# Reworking a minibinder against a Daphnia glycosyltransferase

The target is a family 92 glycosyltransferase from Daphnia, or possibly one domain of it.

Target sequence: METFTLMEAPILDTSTETVDVTVYNCTCGSAAARRGPHQKVIGFSIYGDLSRVDIVQKYLLPLRETIRTIPSIYPDWTVRIHHNMQLDDEYNSSWTIFQNVLEIGSHVDLCNVTETVNNWKMKNDLFAMTWRWLPLLDDMVDTFMSRDSDSLIVVPREQDAVREWLASDEIFHTMKDHPAHCSTSMLGGMWGVKLSDDRPRIVNAFEAIFSTHHKTTYGYDQSLLTDHVWPIAKTSVMAHDSYCCLNSNVSRPFPSKRGEGLLFVGGRNRPEERLRWPCPPMCRPANMTPEWIYC

Starting 81-residue minibinder: MDDEFVERAAEFLHEFFRMSRENAKEVLKDFAEEDPEMVEEFLKHGDDPDVQIEFLIRFFFWVHRHGYYYYDFYDDDDDDY

Structure prediction before any mutation:
Amino acid sequence: METFTLMEAPILDTSTETVDVTVYNCTCGSAAARRGPHQKVIGFSIYGDLSRVDIVQKYLLPLRETIRTIPSIYPDWTVRIHHNMQLDDEYNSSWTIFQNVLEIGSHVDLCNVTETVNNWKMKNDLFAMTWRWLPLLDDMVDTFMSRDSDSLIVVPREQDAVREWLASDEIFHTMKDHPAHCSTSMLGGMWGVKLSDDRPRIVNAFEAIFSTHHKTTYGYDQSLLTDHVWPIAKTSVMAHDSYCCLNSNVSRPFPSKRGEGLLFVGGRNRPEERLRWPCPPMCRPANMTPEWIYC
Amino acid sequence: MDDEFVERAAEFLHEFFRMSRENAKEVLKDFAEEDPEMVEEFLKHGDDPDVQIEFLIRFFFWVHRHGYYYYDFYDDDDDDY
């Protein structure tokens, strides 16, 4: 547990008025820090060789569409996009493609993870999917949601679930909207937290995550959540769940019924991905009508 | 029969969840020993969506309970593993 203290920034300098060099207190860049305290942040990771067409098509293009829609879906939220691209390499095609494709709006902050790792003296072997959780160490962030770059935001279903959580007293939010989601406690890109409501415990958990040796195995980020976060989250969570409710007495149905396209929260931006199965009857809302068979 | 179940269920999981057939078969053998009731129902009525979803829920919870992760045997065509 001593590794937690090695990651703590010396953030007790209350005389920061004169300088906007807040990288030490911020897990992103100076633009993010200049937004001030009480930020609501959606965290994404993007990595890999963006000169590869398949990487651009699978991850970057869906992310572009998602960040375009966020101001209308989640007004007043800031998007943080975590990356490790070299910024000073004029011939780095990944950086050029990244910049030209994303159409960086005023609500988007680019977070260079190489700089954050150096400034916070973190291990340099972090699994890229955990970069999106760096805002949880940031003193200026009050509310956070973790999302995948290749998932669509399902409107209004996902939006209404988040709205219901934000209006509640529950600290954490989780979503499960597909039978395969029953295989883990928390999906890496389908959760949120009111960080300011329990910052000491949450920061301790994520300092532990960022202090351990990371594997690069697909899904390793979800094992980290199971081991370090779910034990805390389960004490105060709003869990929206359409298929996995049979083994949980804390879950509730999504507040909006599934649309005609049978999309699911957390699904990739691929038209052929659709649900094929009705929800278990126990997972549907009370007084169900035929419209809720796919809840 | 467990062998018929394992073959049919592995194909189903591959088709709809992109699981490696070979990896799925290994865990399905163990699942079948623990839930023979679901095996029988799947063999009888496995084309019924209600039976399919019951199988999927029991299987994915079983996977979680036994320390596997669904993606440990995922056949991701988009990545080179």
């Amino acid at each position: 547990m001593e590794t937690f203290t090695l990651m703590e920034a010396p953030i007790l300098d209350t005389s920061t008025e004169t300088v906007d060099v807040t990288v030490y207190n911020c897990t992103c860049g100076s633009a993010a820090a200049r937004r001030g305290p009480h930020q609501k942040v959606i965290g994404f990771s993007i990595y890999g060789d963006l000169s590869r067409v398949d990487i651009v098509q699978k991850y970057l293009l869906p992310l572009r569409e998602t960040i375009r829609t966020i101001p209308s879906i989640y007004p007043d939220w800031t998007v943080r996009i975590h990356h490790n691209m070299q910024l000073d390499d004029e011939y780095n095609s990944s950086w050029t493609i990244f910049q030209n494709v994303l159409e960086i709006g005023s609500h988007v902050d680019l977070c260079n993870v190489t700089e954050t790792v150096n400034n916070w003296k973190m291990k340099n072997d972090l699994f890229a999917m955990t970069w999106r959780w760096l805002p949880l160490l940031d003193d200026m962030v009050d509310t956070f949601m973790s999302r995948d770059s290749d998932s669509l935001i399902v409107v209004p279903r996902e939006q209404d679930a988040v709205r219901e959580w934000l209006a509640s007293d529950e600290i954490f939010h989780t979503m499960k909207d597909h039978p395969a989601h029953c295989s883990t406690s928390m999906l890496g890109g389908m959760w949120g937290v009111k960080l300011s409501d329990d910052r000491p415990r949450i920061v301790n958990a994520f300092e532990a995550i960022f202090s351990t040796h990371h594997k690069t195995t697909y899904g390793y980020d979800q094992s980290l959540l199971t081991d370090h976060v779910w034990p805390i989250a389960k004490t105060s969570v709003m869990a929206h769940d359409s298929y996995c409710c049979l083994n949980s007495n804390v879950s509730r149905p999504f507040p909006s019924k599934r649309g005609e396209g049978l999309l699911f929260v957390g699904g990739r931006n691929r038209p052929e991905e659709r649900l094929r199965w009705p929800c278990p009857p126990m997972c549907r809302p009370a007084n169900m009508t035929p419209e809720w068979i796919y809840c | 029969m467990d062998d018929e179940f394992v073959e049919r269920a592995a194909e189903f999981l591959h088709e709809f969840f992109r699981m490696s057939r070979e990896n799925a078969k290994e865990v399905l053998k163990d699942f079948a020993e623990e839930d023979p009731e679901m095996v029988e129902e799947f063999l009888k009525h496995g084309d019924d969506p209600d039976v399919q979803i019951e199988f999927l829920i029991r299987f994915f919870f079983w996977v979680h309970r036994h320390g596997y992760y669904y993606y440990d045997f995922y056949d991701d065509d988009d990545d080179d593993y």

The target's site combines helical residues, including P179 and S183, with loops bearing Y218, Y243 and W277. The binder faces it with helix 1, helix 4 and an aromatic, acidic tail.

Every structure and binding verdict here comes from computation, with nothing measured. Each round makes three replacements in the parent, the best design so far, so each verdict belongs to the whole trio.

## Round 1: H64->G, Y70->F, Y81->F

On helix 4, H64 hydrogen-bonds to the target's S183 backbone. In the tail, Y70 meets target A180 and Y81 grazes target Y218. Are these replacements worthwhile?

Result: Probably, yes. A gain in binding is predicted, and this becomes the parent.

G64 gives up the hydrogen bond, but F81 settles against target Y218 and makes a backbone hydrogen bond to target Y59. Binder D80 gains a salt bridge to target R268. Better tail anchoring may explain the gain.

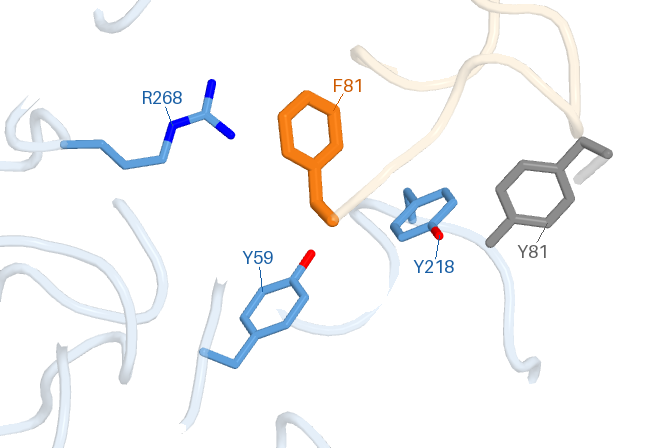
Y81->F near target Y59, Y218 and R268, with the old side chain gray (overlaid on the new pose), the new one orange and target residues blue. Here and below, any dashes link polar atoms that lie close in one sampled model; some don't hold up in repeat predictions, and the text doesn't count them.

## Round 2: G64->N, Y71->W, F81->M

G64 brushes target S183, while tail residues Y71 and F81 share target Y218. Does predicted binding strengthen or weaken?

Result: It weakens, and the parent stays.

N64 meets target S183, W71 spreads across target T217 through Y220, and M81 moves to target Y47. The added packing apparently cannot replace F81's anchoring.

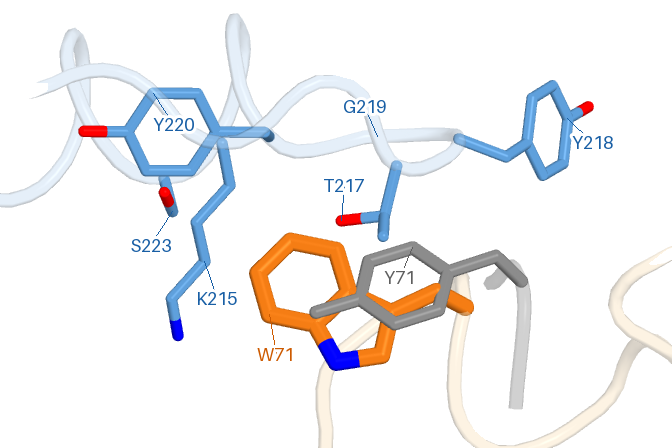
Y71->W beside target T217, Y218, Y220 and S223.

## Round 3: I57->E, R65->L, D80->I

On helix 4, I57 nestles against target C182, Y243 and P280, while R65 has no steady partner. D80 pairs with target R268. Gain, loss or neutral?

Result: A large predicted loss.

E57 leaves its patch for target L246, I80 cannot form the salt bridge, and L65 stays unengaged. A carboxylate probably suits that largely nonpolar patch poorly.

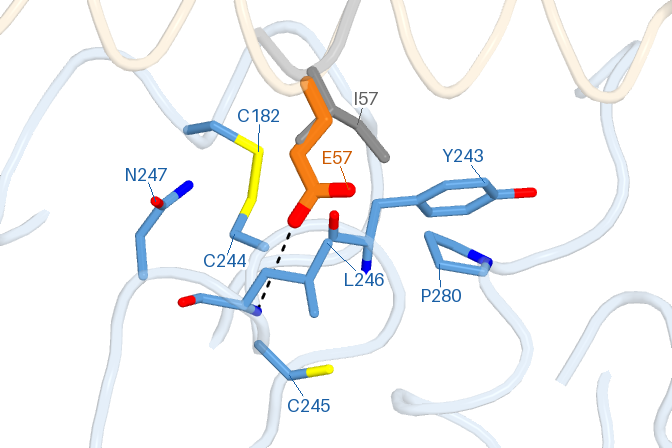
I57->E among target C182, Y243, L246 and P280.

## Round 4: Q52->R, D79->N, F81->Y

Q52 on helix 4 hydrogen-bonds to target W277. D79 skims target Y218, where F81 rests. Is this change worth making?

Result: Probably not; binding is predicted to fall sharply.

R52 loses the hydrogen bond, N79 and Y81 disengage, and binder D80 loses its salt bridge. Both helix and tail seem to loosen.

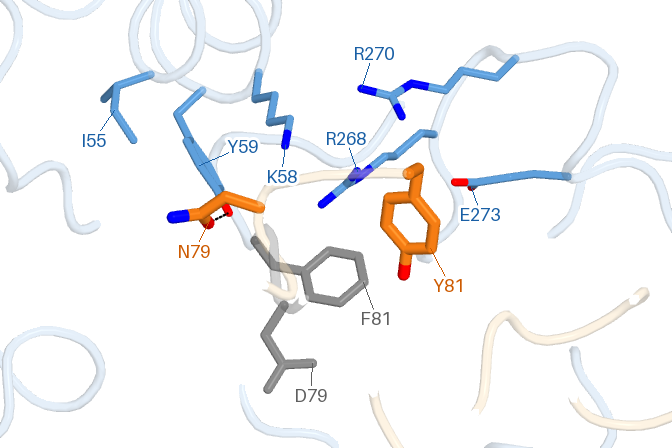
F81->Y and D79->N near target K58, Y59 and R268, with the parent overlaid on the new pose.

## Round 5: F12->E, F16->L, I57->F

F12 and F16 on helix 1 lean against target W277, and I57 against target Y243. Should we expect stronger or weaker binding?

Result: Much weaker binding is predicted.

No reliable pose emerges, so contacts cannot explain this. Removing two rings from beside the target's tryptophan may contribute.

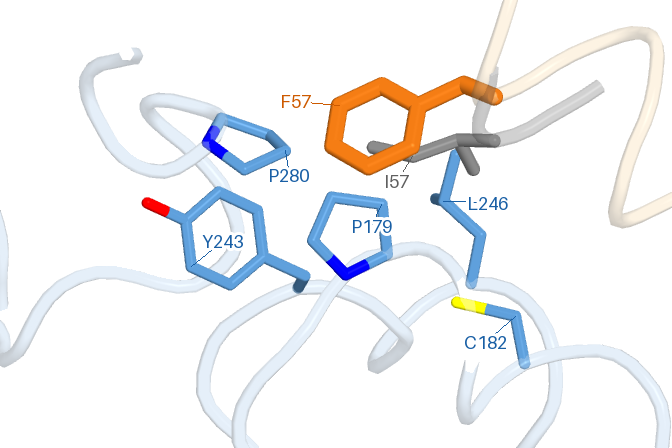
I57->F near target C182, Y243 and P280.

## Round 6: F16->W, I57->W, F60->I

F16 touches target R276 and W277, and I57 reaches target P280. F60 on helix 4 covers target P179, A180, C182 and S183. Is this a gain, a loss or neutral?

Result: A large loss in predicted binding.

The binder cannot be placed confidently. Two bulky tryptophans might crowd the interface.

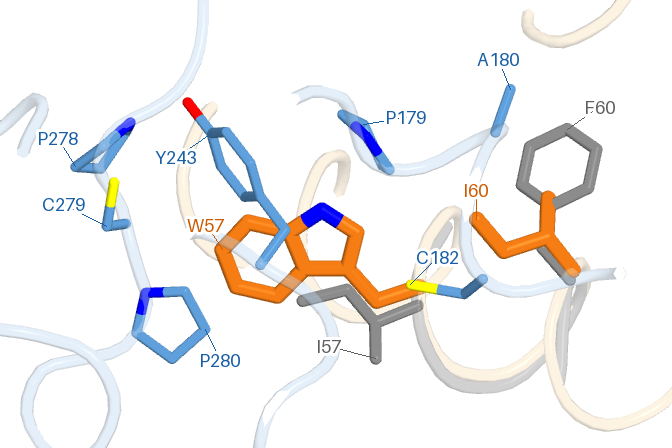
I57->W and F60->I overlaid on the parent's pose, near target P179, C182 and Y243.

## Round 7: I57->T, F60->W, F61->L

These helix 4 residues all contact target C182, with F61 also reaching target C244 and N247. Worth trying?

Result: Probably not; predicted binding drops steeply.

The pose is uncertain. Reshaping three neighbours together may spoil their shared hydrophobic surface.

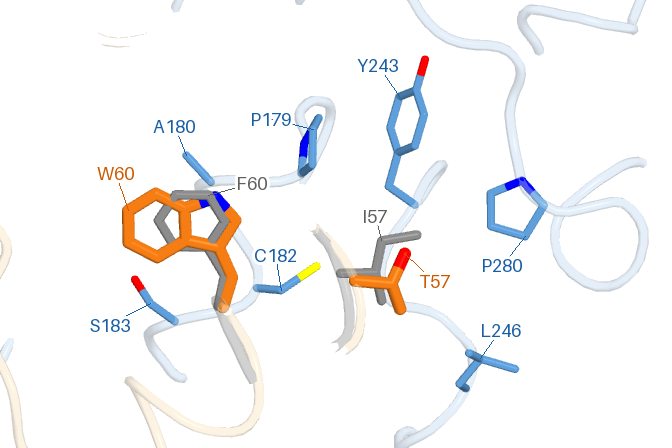
F60->W and I57->T overlaid on the parent's pose, beside target C182, S183 and Y243.

## Round 8: I53->F, G64->N, Y69->H

I53 on helix 4 sits among target P179, Y243 and W277. G64 grazes target S183, and the tail's Y69 meets target S223. Does binding look stronger or weaker?

Result: Far weaker, by prediction.

There is no dependable pose to inspect, but a ring may be too large at binder position 53.

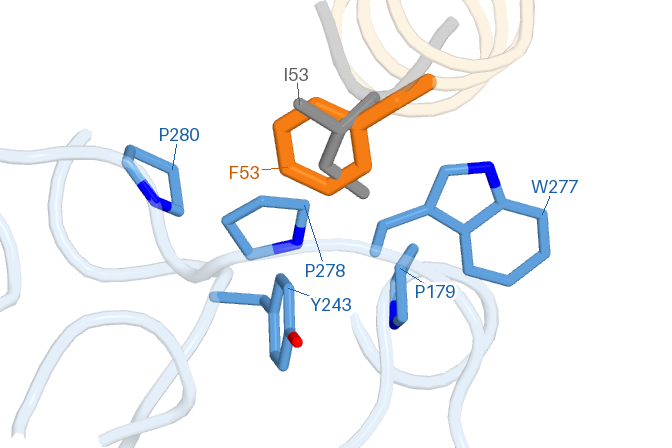
I53->F among target P179, Y243 and W277.

## Round 9: F16->I, F61->K, Y71->E

F16 lies against target W277, F61 against target C244, and Y71 against target Y218 and G219. Which label fits: gain, loss or neutral?

Result: Loss, and a large one is predicted.

I16 keeps its partners and E71 retains target Y218, but K61 leaves target C182 and C244. Binder F12 and F17 both lose target W277, suggesting a wider disturbance.

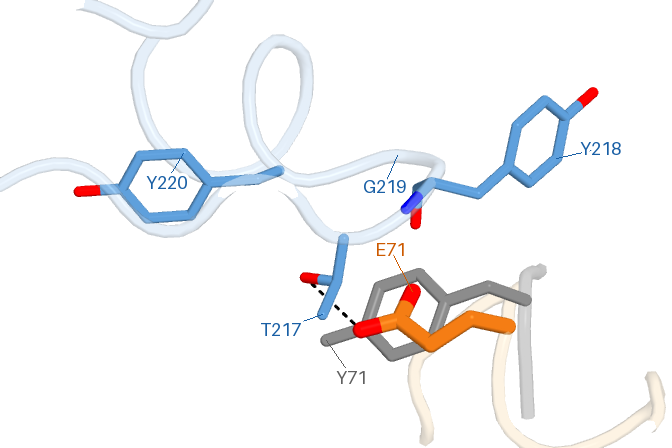
Y71->E beside target T217 through Y220.

## Round 10: P49->E, L56->F, Y69->A

On helix 4, P49 brushes target W277 and P278, while L56 contacts target P179 and W277. Y69 touches target S223. Is the swap worthwhile?

Result: Probably not; binding is predicted to fall.

E49 rests on target P278 and F56 keeps its partners, but A69 loses contact. The tail also loses its bonds to target R268 and Y59, a plausible cost.

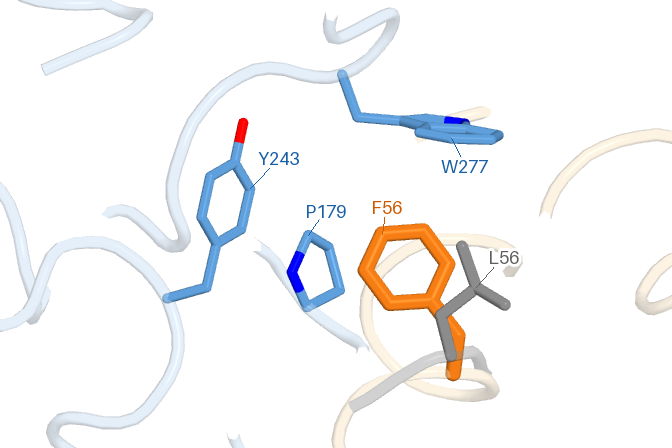
L56->F near target P179, Y243 and W277.

## Round 11: F16->Q, I53->W, Y69->S

F16 and I53 both press on target W277, and Y69 on target S223. Is binding predicted to strengthen or weaken?

Result: It is predicted to weaken greatly.

The binder's placement is unreliable. Crowding at its position 53 is again plausible, as is lost aromatic packing.

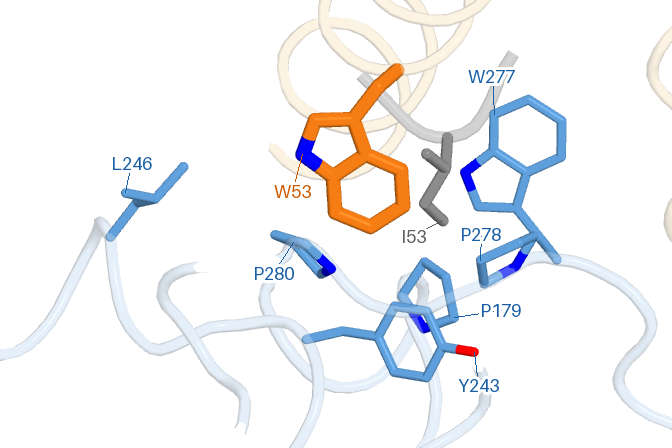
I53->W among target P179, Y243 and W277.

## Round 12: P49->E, G64->N, D79->P

The old residues lightly touch target P278, S183 and Y218, respectively. Gain, loss or neutral?

Result: A predicted loss.

E49 and P79 remain peripheral, while N64 packs against target S183 and T184. These contacts do not explain the decline.

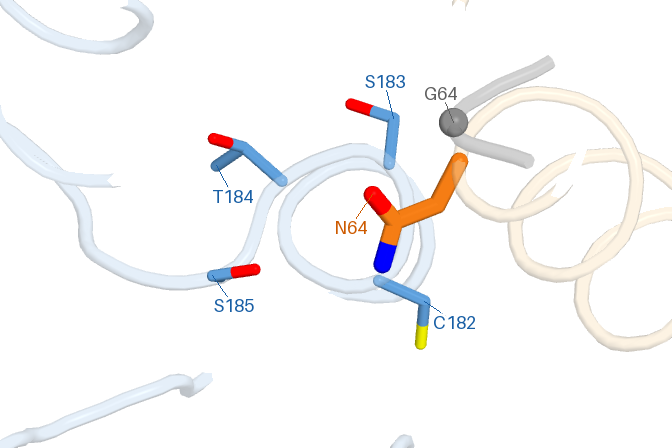
G64->N beside target S183 and T184.

## Round 13: P49->E, Q52->K, V63->S

Along helix 4, P49 skims target P278, Q52 hydrogen-bonds to target W277, and V63 grazes target S183. Worth doing?

Result: Probably not; much poorer binding is expected.

No trustworthy pose results. Lysine may be unable to reproduce glutamine's hydrogen bond.

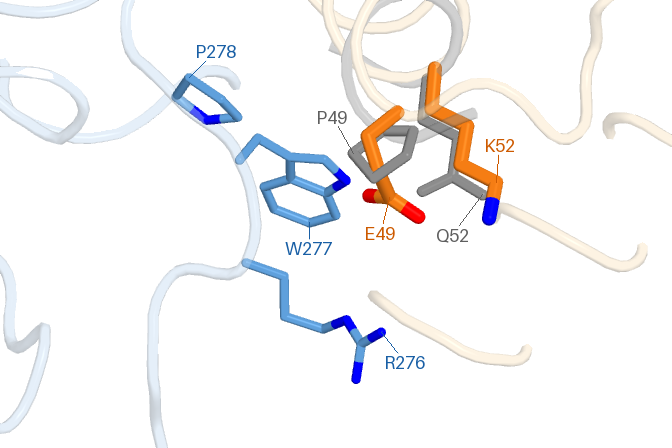
P49->E and Q52->K near target R276, W277 and P278.

## Round 14: I53->V, Y71->E, D80->P

I53 contacts target P179, Y243 and W277, and Y71 covers target Y218 and G219. D80 bonds to target Y59, Y218 and R268. Stronger or weaker?

Result: Binding is predicted to strengthen, and this becomes the parent.

The smaller V53 keeps target Y243 and W277, E71 moves to target T217, and binder P80 and F70 rest on target Y218. Several polar bonds disappear, but proline may compensate by stiffening the tail.

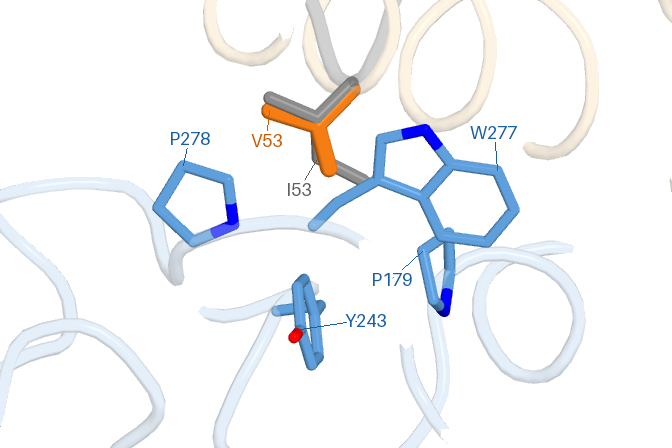
I53->V near target P179, Y243 and W277.

## Round 15: P49->W, Q52->N, F61->L

P49 now rests on target P278, Q52 still bonds to target W277, and F61 spans target C182, C244 and N247. Is this a gain, a loss or neutral?

Result: A large computed loss.

W49 adds packing on target W277, while L61 loses target C244. N52 loses the hydrogen bond, perhaps because asparagine is one carbon shorter.

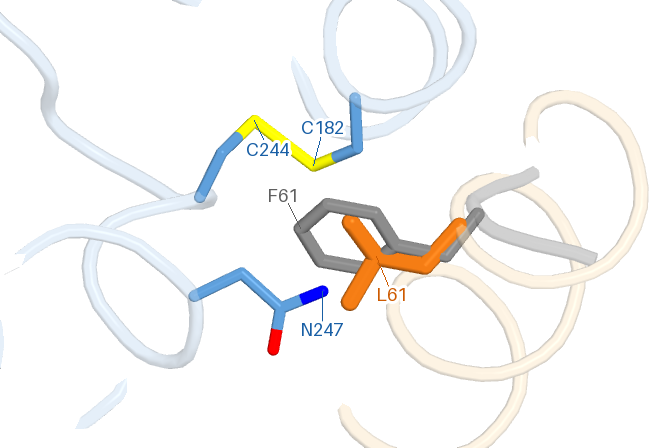
F61->L beside target C182, C244 and N247.

## Round 16: F16->I, F61->R, D79->Q

F16 contacts target R276 and W277, F61 meets target C182, C244 and N247, and D79 now forms a salt bridge with target K58. Worth it?

Result: Not for binding; little change is expected, and the parent stays.

I16 keeps its partners and Q79 disengages. R61 hydrogen-bonds to target N247, possibly offsetting the lost packing and salt bridge.

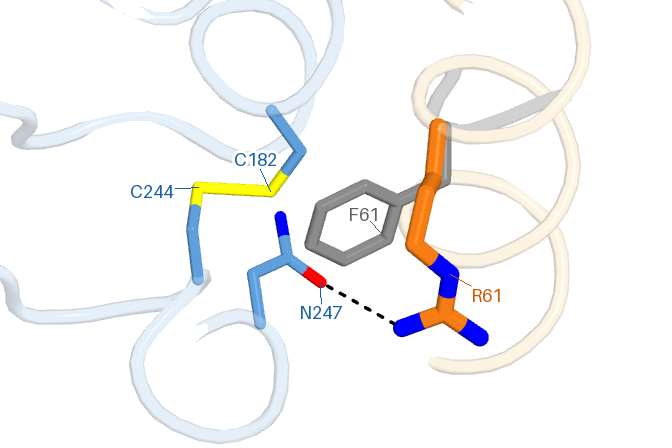
F61->R beside target C182, C244 and N247.

## Round 17: F12->M, Q52->Y, P80->D

F12 and Q52 engage target W277, while P80 lies on target Y218. Does predicted binding strengthen or weaken?

Result: It weakens sharply.

M12 keeps its contact, but Y52 lacks the hydrogen bond, D80 has no steady partner, and binder E71 leaves target T217. Either the helix or the tail could be responsible.

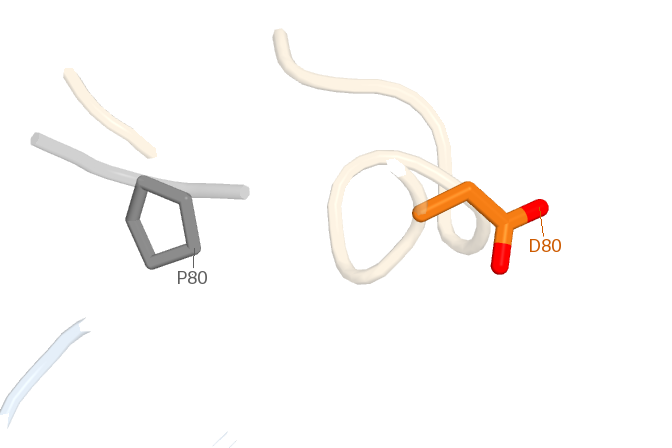
P80->D with the parent overlaid on the new pose and no target residue close enough to draw.

## The resulting design

The best design comes from round 14 and carries I53->V, H64->G, Y70->F, Y71->E, D80->P and Y81->F. Its interface is confidently modelled, and its predicted binding is far better than the starting design's.

Final sequence: MDDEFVERAAEFLHEFFRMSRENAKEVLKDFAEEDPEMVEEFLKHGDDPDVQVEFLIRFFFWVGRHGYYFEDFYDDDDDPF

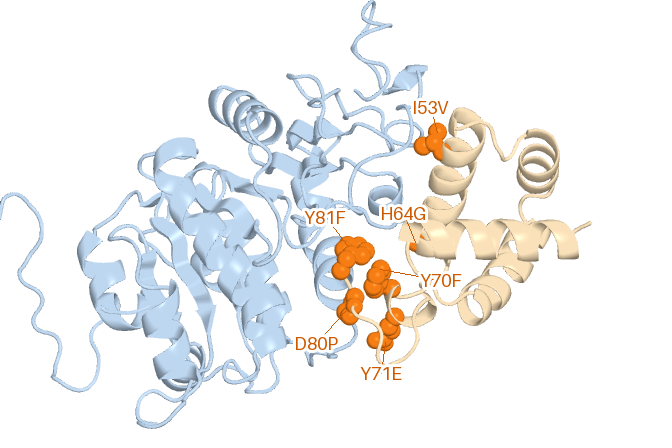
The final complex, with the target pale blue, the binder pale orange and changed side chains as orange spheres.

## What this target wants

The predictions favor a hydrophobic face around target W277, built from binder F12, F16, F17, V53 and L56, with Q52 supplying a hydrogen bond. Binder I57, F60 and F61 extend that face toward target Y243, A180 and C244. There is some latitude: isoleucine at binder position 16 and arginine at 61 are tolerated in one combination.

Beyond the core, they favor glycine at binder position 64 and a tail that sets F70 and P80 against target Y218, F81 against target R268, and acidic D79 beside target K58.

They disfavor aromatic bulk at binder position 53, asparagine at 64, and replacing Q52 or I57. Every such variant loses predicted binding, although none tests a replacement alone.